Nanobody variants against molybdopterin synthase sulfur carrier subunit

The target is the molybdopterin synthase sulfur carrier subunit from Alphaproteobacteria.

Target sequence: MKLVYFASVREAIGLSSEEFDVPQDACTVGDLVVRISARSEDHARALHDLPRLRFALDQNMATADTPLLGAQELAIFPPVTGG

Starting nanobody, numbered sequentially along the chain: QLQLQESGPGLVKPSETLSLTCTVSGGSVNDIYYENGWIRQPPGKGLEWIGHIYFFGFWDDNPSLENRVTISVDTSKNQFSLKLSSVTAADTAVYYCARIEFDVDSPDGNISDYRGQGTLVTVSS

The predicted pose of the binder on its target:
């Protein structure tokens, strides 16, 4: 799965995007983000406040509870003021 | 070549809303791999980040501006906009629109950073 990082998430991780092998036991966006956060200390700091992050899955709005269901792209945004 | 151009009133009265628009040419505001935003430079001071907007209309702002910021996109006009409410003389500055684009097929952080020429907005009676 392709991961796309925006704004302060990108700056903290040091990448605008990366490929990530989705674990078979990761069922939701939230399950996947927990696994991504374990990749490095930079990932952990960028992704630590899961309830405040915003997501898009295959270019559609998503939440941490959204099933992955073979999606190809997850975009991760830092906490936002509006939208 | 992608270009950004600020437009809006150069003079705003105290307590009113500052409203600026950035017109994008040579690119699209609805691309999914961009961040469109606003920065300003008060006279004799450094650059200050105001906020930015992502695809789907998510936006974020500088907490020091205390929730006075609204950022929006008009895809039909290929524009994004700033509204700053309840302005004071401290909001007098040169305002710049900015845009960051990334190539998601080049994960090494291949980004393009664009900025308009800036427009002076004076807050005065």
């Amino acid at each position: 799965m392709k991961l796309v990082y925006f704004a302060s998430v990108r700056e903290a991780i040091g990448l605008s995007s990366e490929e990530f092998d989705v674990p078979q036991d990761a069922c939701t966006v939230g399950d996947l983000v927990v696994r991504i956060s374990a990749r490095s200390e930079d990932h952990a700091r960028a992704l630590h406040d899961l309830p405040r992050l915003r997501f898009a899955l295959d270019q559609n709005m998503a939440t941490a509870d959204t099933p992955l269901l073979g999606a190809q792209e997850l975009a991760i945004f830092p906490p936002v003021t509006g939208g | 070549q992608l270009q950004l151009q600020e437009s809006g009133p150069g003079l705003v009265k105290p307590s009113e809303t500052l409203s600026l628009t950035c017109t994008v040419s040579g690119g699209s505001v609805n691309d999914i791999y961009y961040e469109n935003g606003w920065i300003r430079q008060p006279p004799g001071k450094g650059l200050e980040w105001i906020g930015h907007i992502y695809f789907f209309g998510f936006w974020d702002d500088n907490p020091s501006l205390e929730n006075r910021v609204t950022i929006s996109v008009d895809t039909s006009k290929n524009q994004f906009s700033l509204k700053l409410s309840s302005v004071t003389a401290a909001d007098t500055a040169v305002y710049y629109c900015a845009r960051i684009e990334f190539d998601v097929d080049s994960p090494d952080g291949n980004i393009s950073d664009y900025r308009g020429q800036g427009t002076l907005v004076t807050v005065s009676s």

Every structure and outcome here comes from computational prediction, with no laboratory measurement behind it.

1. The first design changes the binder from I to R at position 32 (CDR1) and Y to F at position 54 (CDR2). Predicted affinity increases, and this becomes the working design. R32 keeps the contact with target Q59 and adds a hydrogen bond to it. F54 stays against target F6, A7 and F77 and trades P78 for V80, a nonpolar patch that may suit a ring without a hydroxyl. Binder G109 and N110 also gain backbone hydrogen bonds to target S16. Neither mutation can be credited alone.

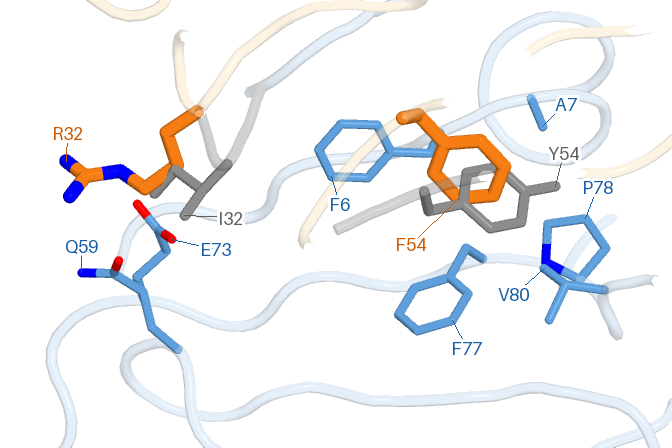
I to R at position 32 and Y to F at position 54, old side chains gray and new ones orange, with target residues including F6, Q59 and F77 in blue. In every panel, a dashed line is a polar contact in that particular model; some don't hold up in repeat predictions, and the text doesn't count them.

2. E to W at position 35 (CDR1) with F to Y at position 58 (CDR2) is strongly disfavored by the calculation. No reliable complex is predicted. In the working design, E35 forms a salt bridge with target R10 and a hydrogen bond to the backbone of target A7, while F58 lies against target M61, F77, V80 and G83. Replacing the carboxylate with a bulky, uncharged ring is a plausible cause, though the new hydroxyl at 58 may contribute.

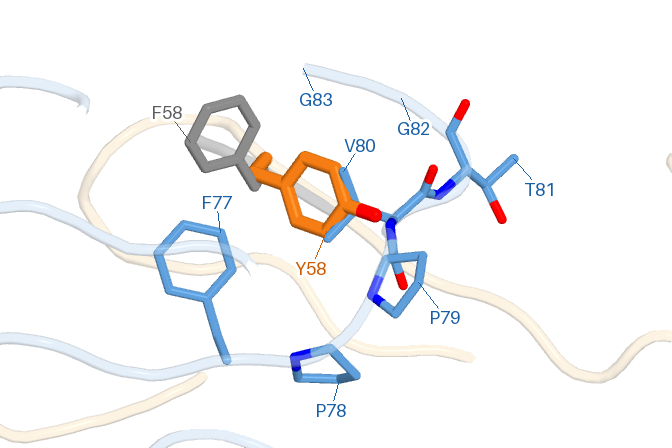
F to Y at position 58, overlaid on the working design's pose, near target F77, V80 and G83.

3. Y to A at position 34 (CDR1) is predicted to be beneficial and is carried forward. Both side chains only graze target F6, so the contacts do not explain the gain.

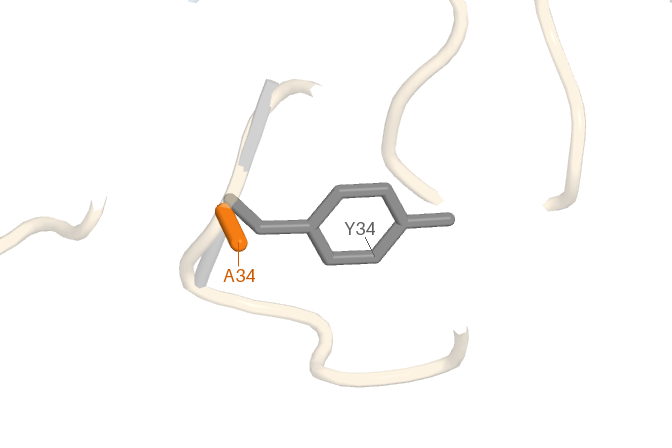
Y to A at position 34, with no target residue near enough to draw.

4. With R to G at position 32 and G to H at position 109 (CDR3), predicted affinity is much lower. The binder cannot be placed with confidence. In the working design, R32 now forms a salt bridge with target E73, which glycine cannot supply. G109 pairs backbone to backbone with target S16, a close approach that histidine might obstruct. Either mutation could be responsible.

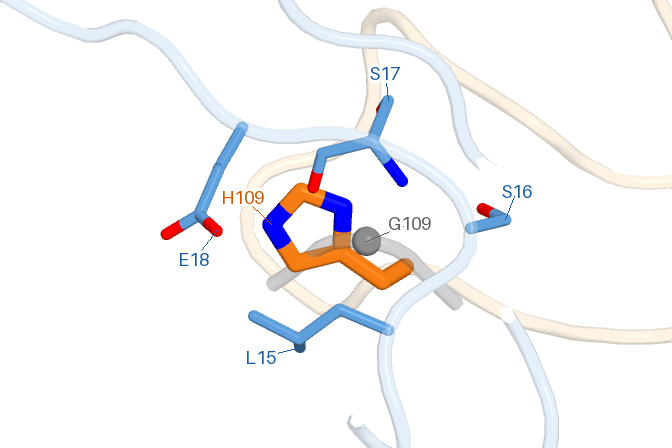
G to H at position 109, beside target L15, S16 and S17.

5. I to L at position 111 (CDR3) is expected to reduce affinity. Isoleucine only brushes target R10 and S16, whereas leucine rests against S16. Binder V104 gains contact with target K2, but binder N110 loses its backbone hydrogen bond to target S16. The differently branched side chain may nudge the loop out of its preferred alignment.

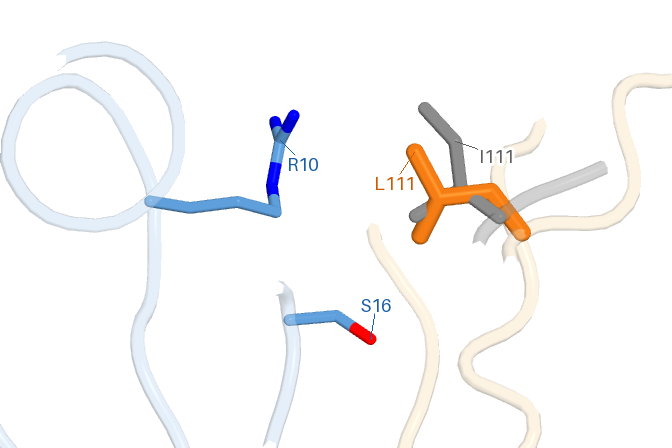
I to L at position 111, with target R10 and S16.

6. This design combines E to Y at position 35 with G to H at position 109. Predicted affinity decreases sharply, and no dependable binding mode emerges. Tyrosine cannot replace the charge pairing with target R10, and histidine may crowd the backbone pairing with target S16. The two effects are not separated.

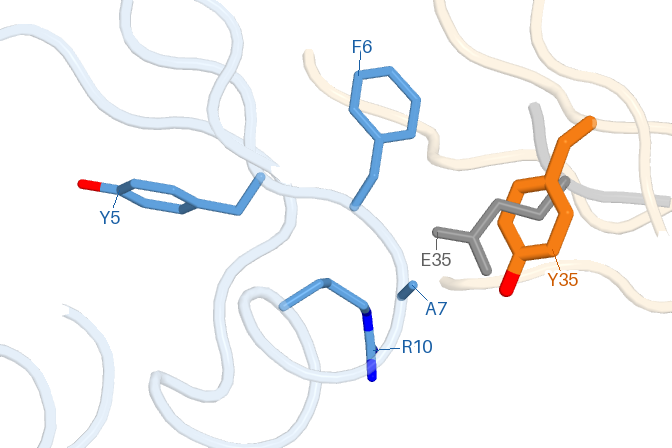
E to Y at position 35, near target F6, A7 and R10.

7. D to G at position 60 (CDR2) with G to D at position 109 is disfavored by the calculation. Glycine at 60 gives up a hydrogen bond to target T81. D109 contacts target L15 and still hydrogen bonds to target S16, but the backbone pairing disappears, as does the bond from binder N110. The new side-chain bonds may be poor substitutes, or the cost may lie mainly at position 60.

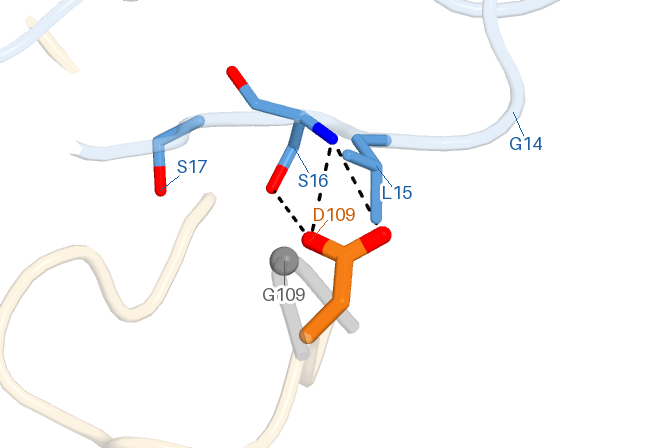
G to D at position 109, alongside target L15, S16 and S17.

8. F to M at position 58 and F to Y at position 102 (CDR3) are together predicted to be strongly deleterious. M58 retains target M61, F77 and V80 but loses G83. Y102 keeps the ring contacts with target V4, F6, R10 and S16 and adds hydrogen bonds to R10 and the backbone of target Y5. These contacts offer no clear reason for so large a drop.

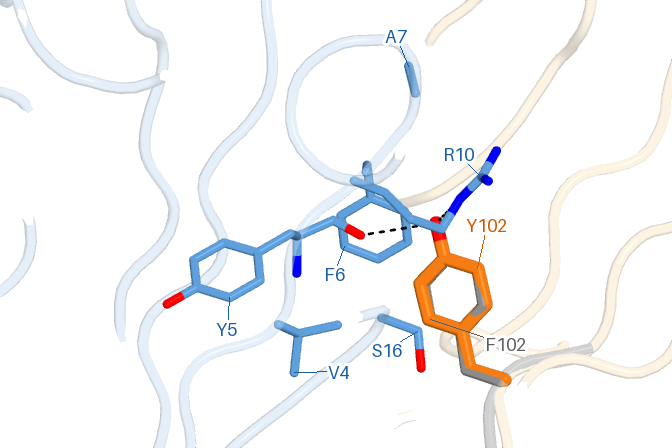
F to Y at position 102, among target V4, Y5, F6 and R10.

9. Two CDR2 mutations come together, F to Y at position 55 and F to L at position 58. Predicted affinity is higher, and both enter the working design. Y55 covers the same target strand residues as before: F6, A56, A75 and F77. The smaller L58 keeps target F77 and G83 but releases M61 and V80, and binder F56 also leaves target M61. The contacts do not account for the improvement or show which mutation supplies it.

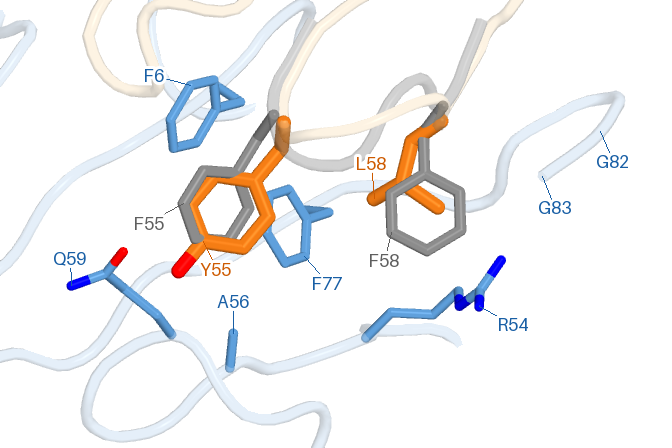
F to Y at position 55 and F to L at position 58, with target F6, A56, F77 and G83.

10. F to Y at position 102, now alone, is expected to reduce affinity greatly. The ring keeps its neighbors, and hydrogen bonds again form to target R10 and the target Y5 backbone. Since the only difference is a hydroxyl, the site appears to prefer a nonpolar ring. Stripping water from that hydroxyl may cost more than its new bonds return, which could also explain design 8.

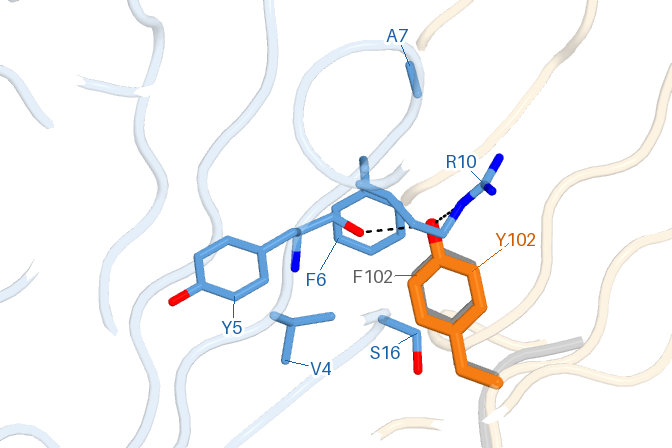
F to Y at position 102, next to target Y5, F6, R10 and S16.

11. Y to F at position 55 with F to G at position 56 (CDR2) is strongly disfavored by the calculation. F55 keeps the tyrosine's contacts and adds target Q59, but G56 loses its hold on Q59 and finds no stable partner. Farther away, binder G109 loses its backbone pairing with target S16, and binder N110 its bond to that residue. Earlier working designs tolerate F55, so suspicion falls on the missing ring and added flexibility at 56, though that mutation is not isolated.

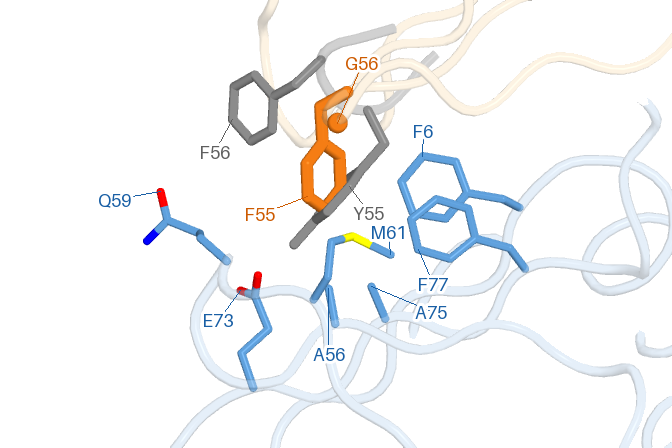
Y to F at position 55 and F to G at position 56, near target F6, Q59 and F77.

12. When F to Y at position 102 accompanies G to N at position 109, predicted affinity is far lower. Y102 makes the same extra hydrogen bonds as before. N109 touches target L15 and bonds to target S16 and S17, but the backbone pairing with S16 is lost. Binder D105 gains a salt bridge with target K2 without rescuing the design. Y102 alone causes a large predicted loss, so the effect of N109 remains uncertain.

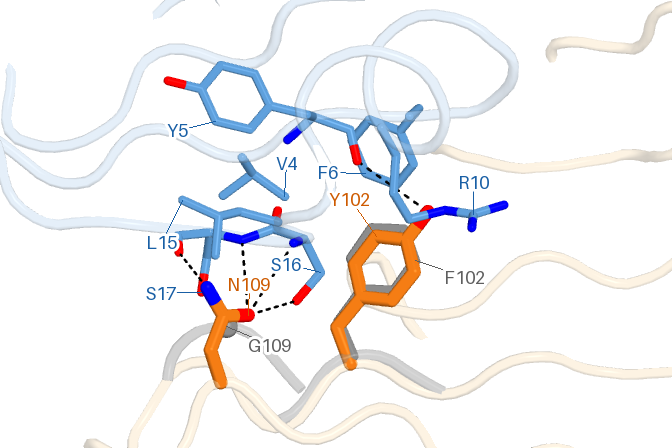
F to Y at position 102 and G to N at position 109, with target Y5, R10, S16 and S17.

13. R to Q at position 32 plus L to H at position 58 is predicted to be highly deleterious. The calculation settles on no trustworthy arrangement. Glutamine lacks the charge for the salt bridge with target E73, and histidine brings a polar ring to where leucine meets target F77. Either or both may matter.

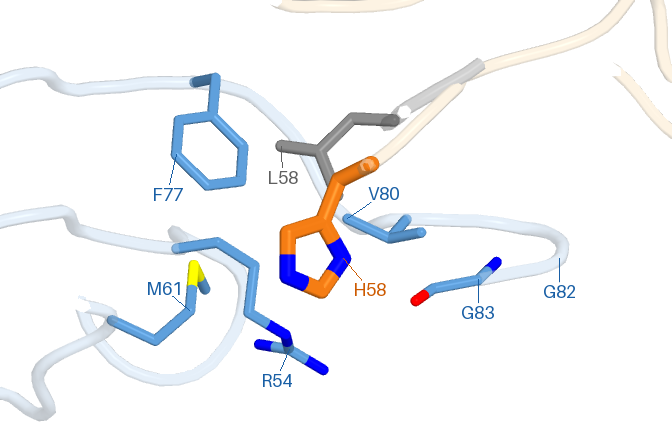
L to H at position 58, near target R54, M61, F77 and G83.

14. This design carries Y to D at position 55 and I to W at position 100 (CDR3). Predicted affinity decreases steeply, leaving the binder's placement uncertain. Aspartate would put a charge where Y55 covers the hydrophobic patch around target F6 and F77. Tryptophan may also be too large for the spot where I100 meets target R10.

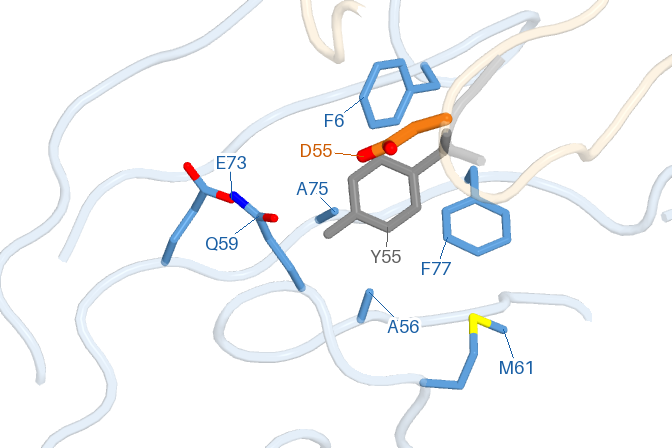
Y to D at position 55, with target F6, A56, A75 and F77.

15. W to T at position 59 (CDR2) is expected to reduce affinity substantially. W59 lies along target T81 and G82 near the C terminus and pairs with both through backbone hydrogen bonds. T59 loses these contacts, its backbone bonding to target R54 instead, and binder L58 loses target G83. The broad indole probably helps hold the target's tail in place.

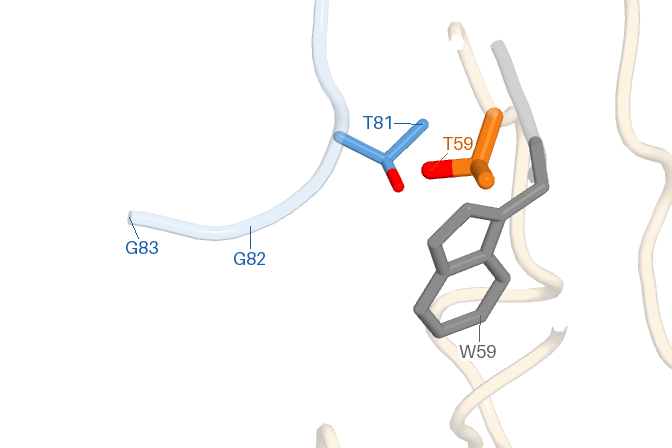
W to T at position 59, beside target T81, G82 and G83.

16. The single mutation E to S at position 35 is strongly disfavored by the calculation. No convincing complex results. Serine is short and neutral, so it cannot form the salt bridge to R10 on the target's helix and may not reach the target A7 backbone. Small and large replacements now share this outcome, pointing to loss of the carboxylate more than to crowding.

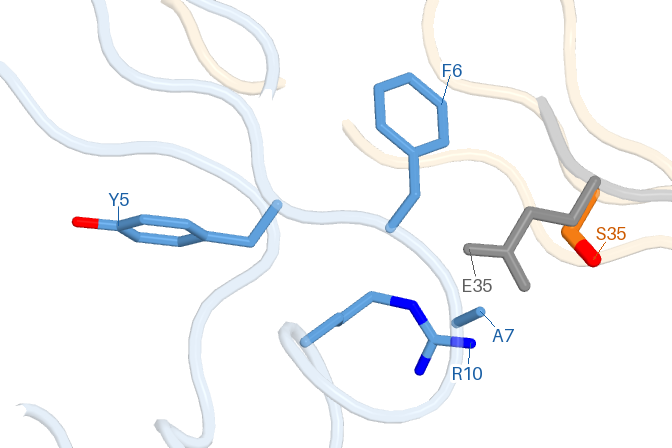
E to S at position 35, overlaid on the working design's pose, with target F6, A7 and R10.

17. With R to I at position 32 and W to T at position 59, predicted affinity is lower, though less severely than with T59 alone. I32 still touches target Q59 but has no salt bridge to target E73. T59 lacks the indole's packing, yet here it keeps the backbone pairing with target T81 and bonds to the backbone of target G82. That partial hold on the tail may soften the loss, but the contacts do not show how I32 would bring it about.

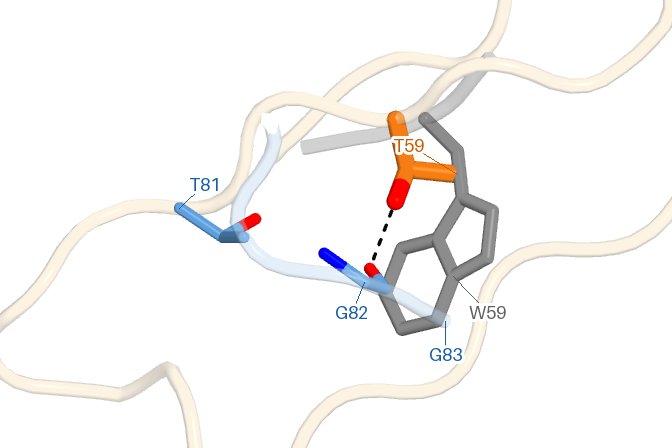
W to T at position 59, shown with target T81, G82 and G83.

18. F to P at position 102 with G to V at position 109 is predicted to be strongly deleterious. P102 keeps only target S16, giving up V4, F6 and R10. V109 makes no lasting contact, and the hydrogen bonds from binder positions 109 and 110 to target S16 vanish. CDR3 appears to lose its aromatic anchor and its backbone pairing together.

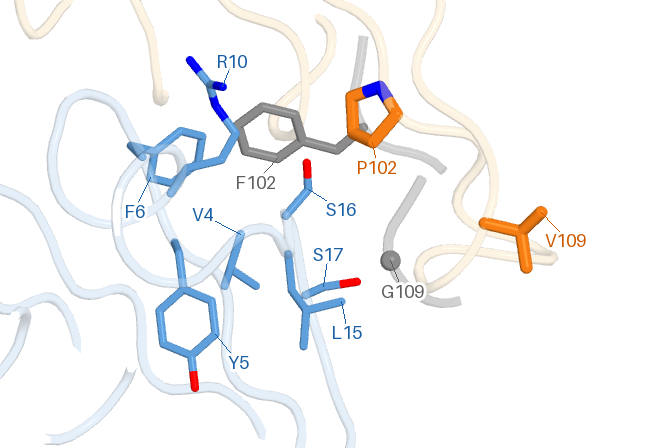
F to P at position 102 and G to V at position 109, near target V4, F6, R10 and S16.

Design 9 is the best overall, with predicted affinity far higher than the starting nanobody's. It carries I to R at position 32, Y to A at position 34, Y to F at position 54, F to Y at position 55 and F to L at position 58.

Final sequence: QLQLQESGPGLVKPSETLSLTCTVSGGSVNDRYAENGWIRQPPGKGLEWIGHIFYFGLWDDNPSLENRVTISVDTSKNQFSLKLSSVTAADTAVYYCARIEFDVDSPDGNISDYRGQGTLVTVSS

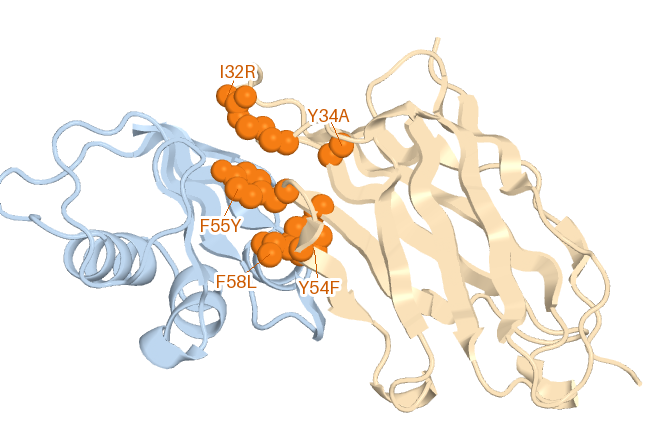
The whole final complex, target pale blue and binder pale orange, with side chains that differ from the start as orange spheres.

Against this target, the predictions favor a binder that covers the hydrophobic surface around target F6 and F77, using aromatic rings at binder positions 54 and 55, leucine at 58 and phenylalanine at 102. Single mutations give the clearest support to three binder residues: E35 opposite target R10, W59 along target T81 and G82, and F102 against target V4 and F6. They also favor alanine over tyrosine at 34 and isoleucine over leucine at 111. Support is less certain, coming only from paired mutations, for the choices at 54, 55 and 58, and for R32 near target E73, F56 on target Q59, D60 at target T81 and G109 beside target S16.

The predictions argue against removing the acid at binder position 35, shrinking the tryptophan at 59 or adding a hydroxyl at 102, even though that hydroxyl makes new hydrogen bonds. More tentatively, they disfavor a charge at 55, glycine at 56 and any side chain at 109 that disturbs the backbone pairing with target S16.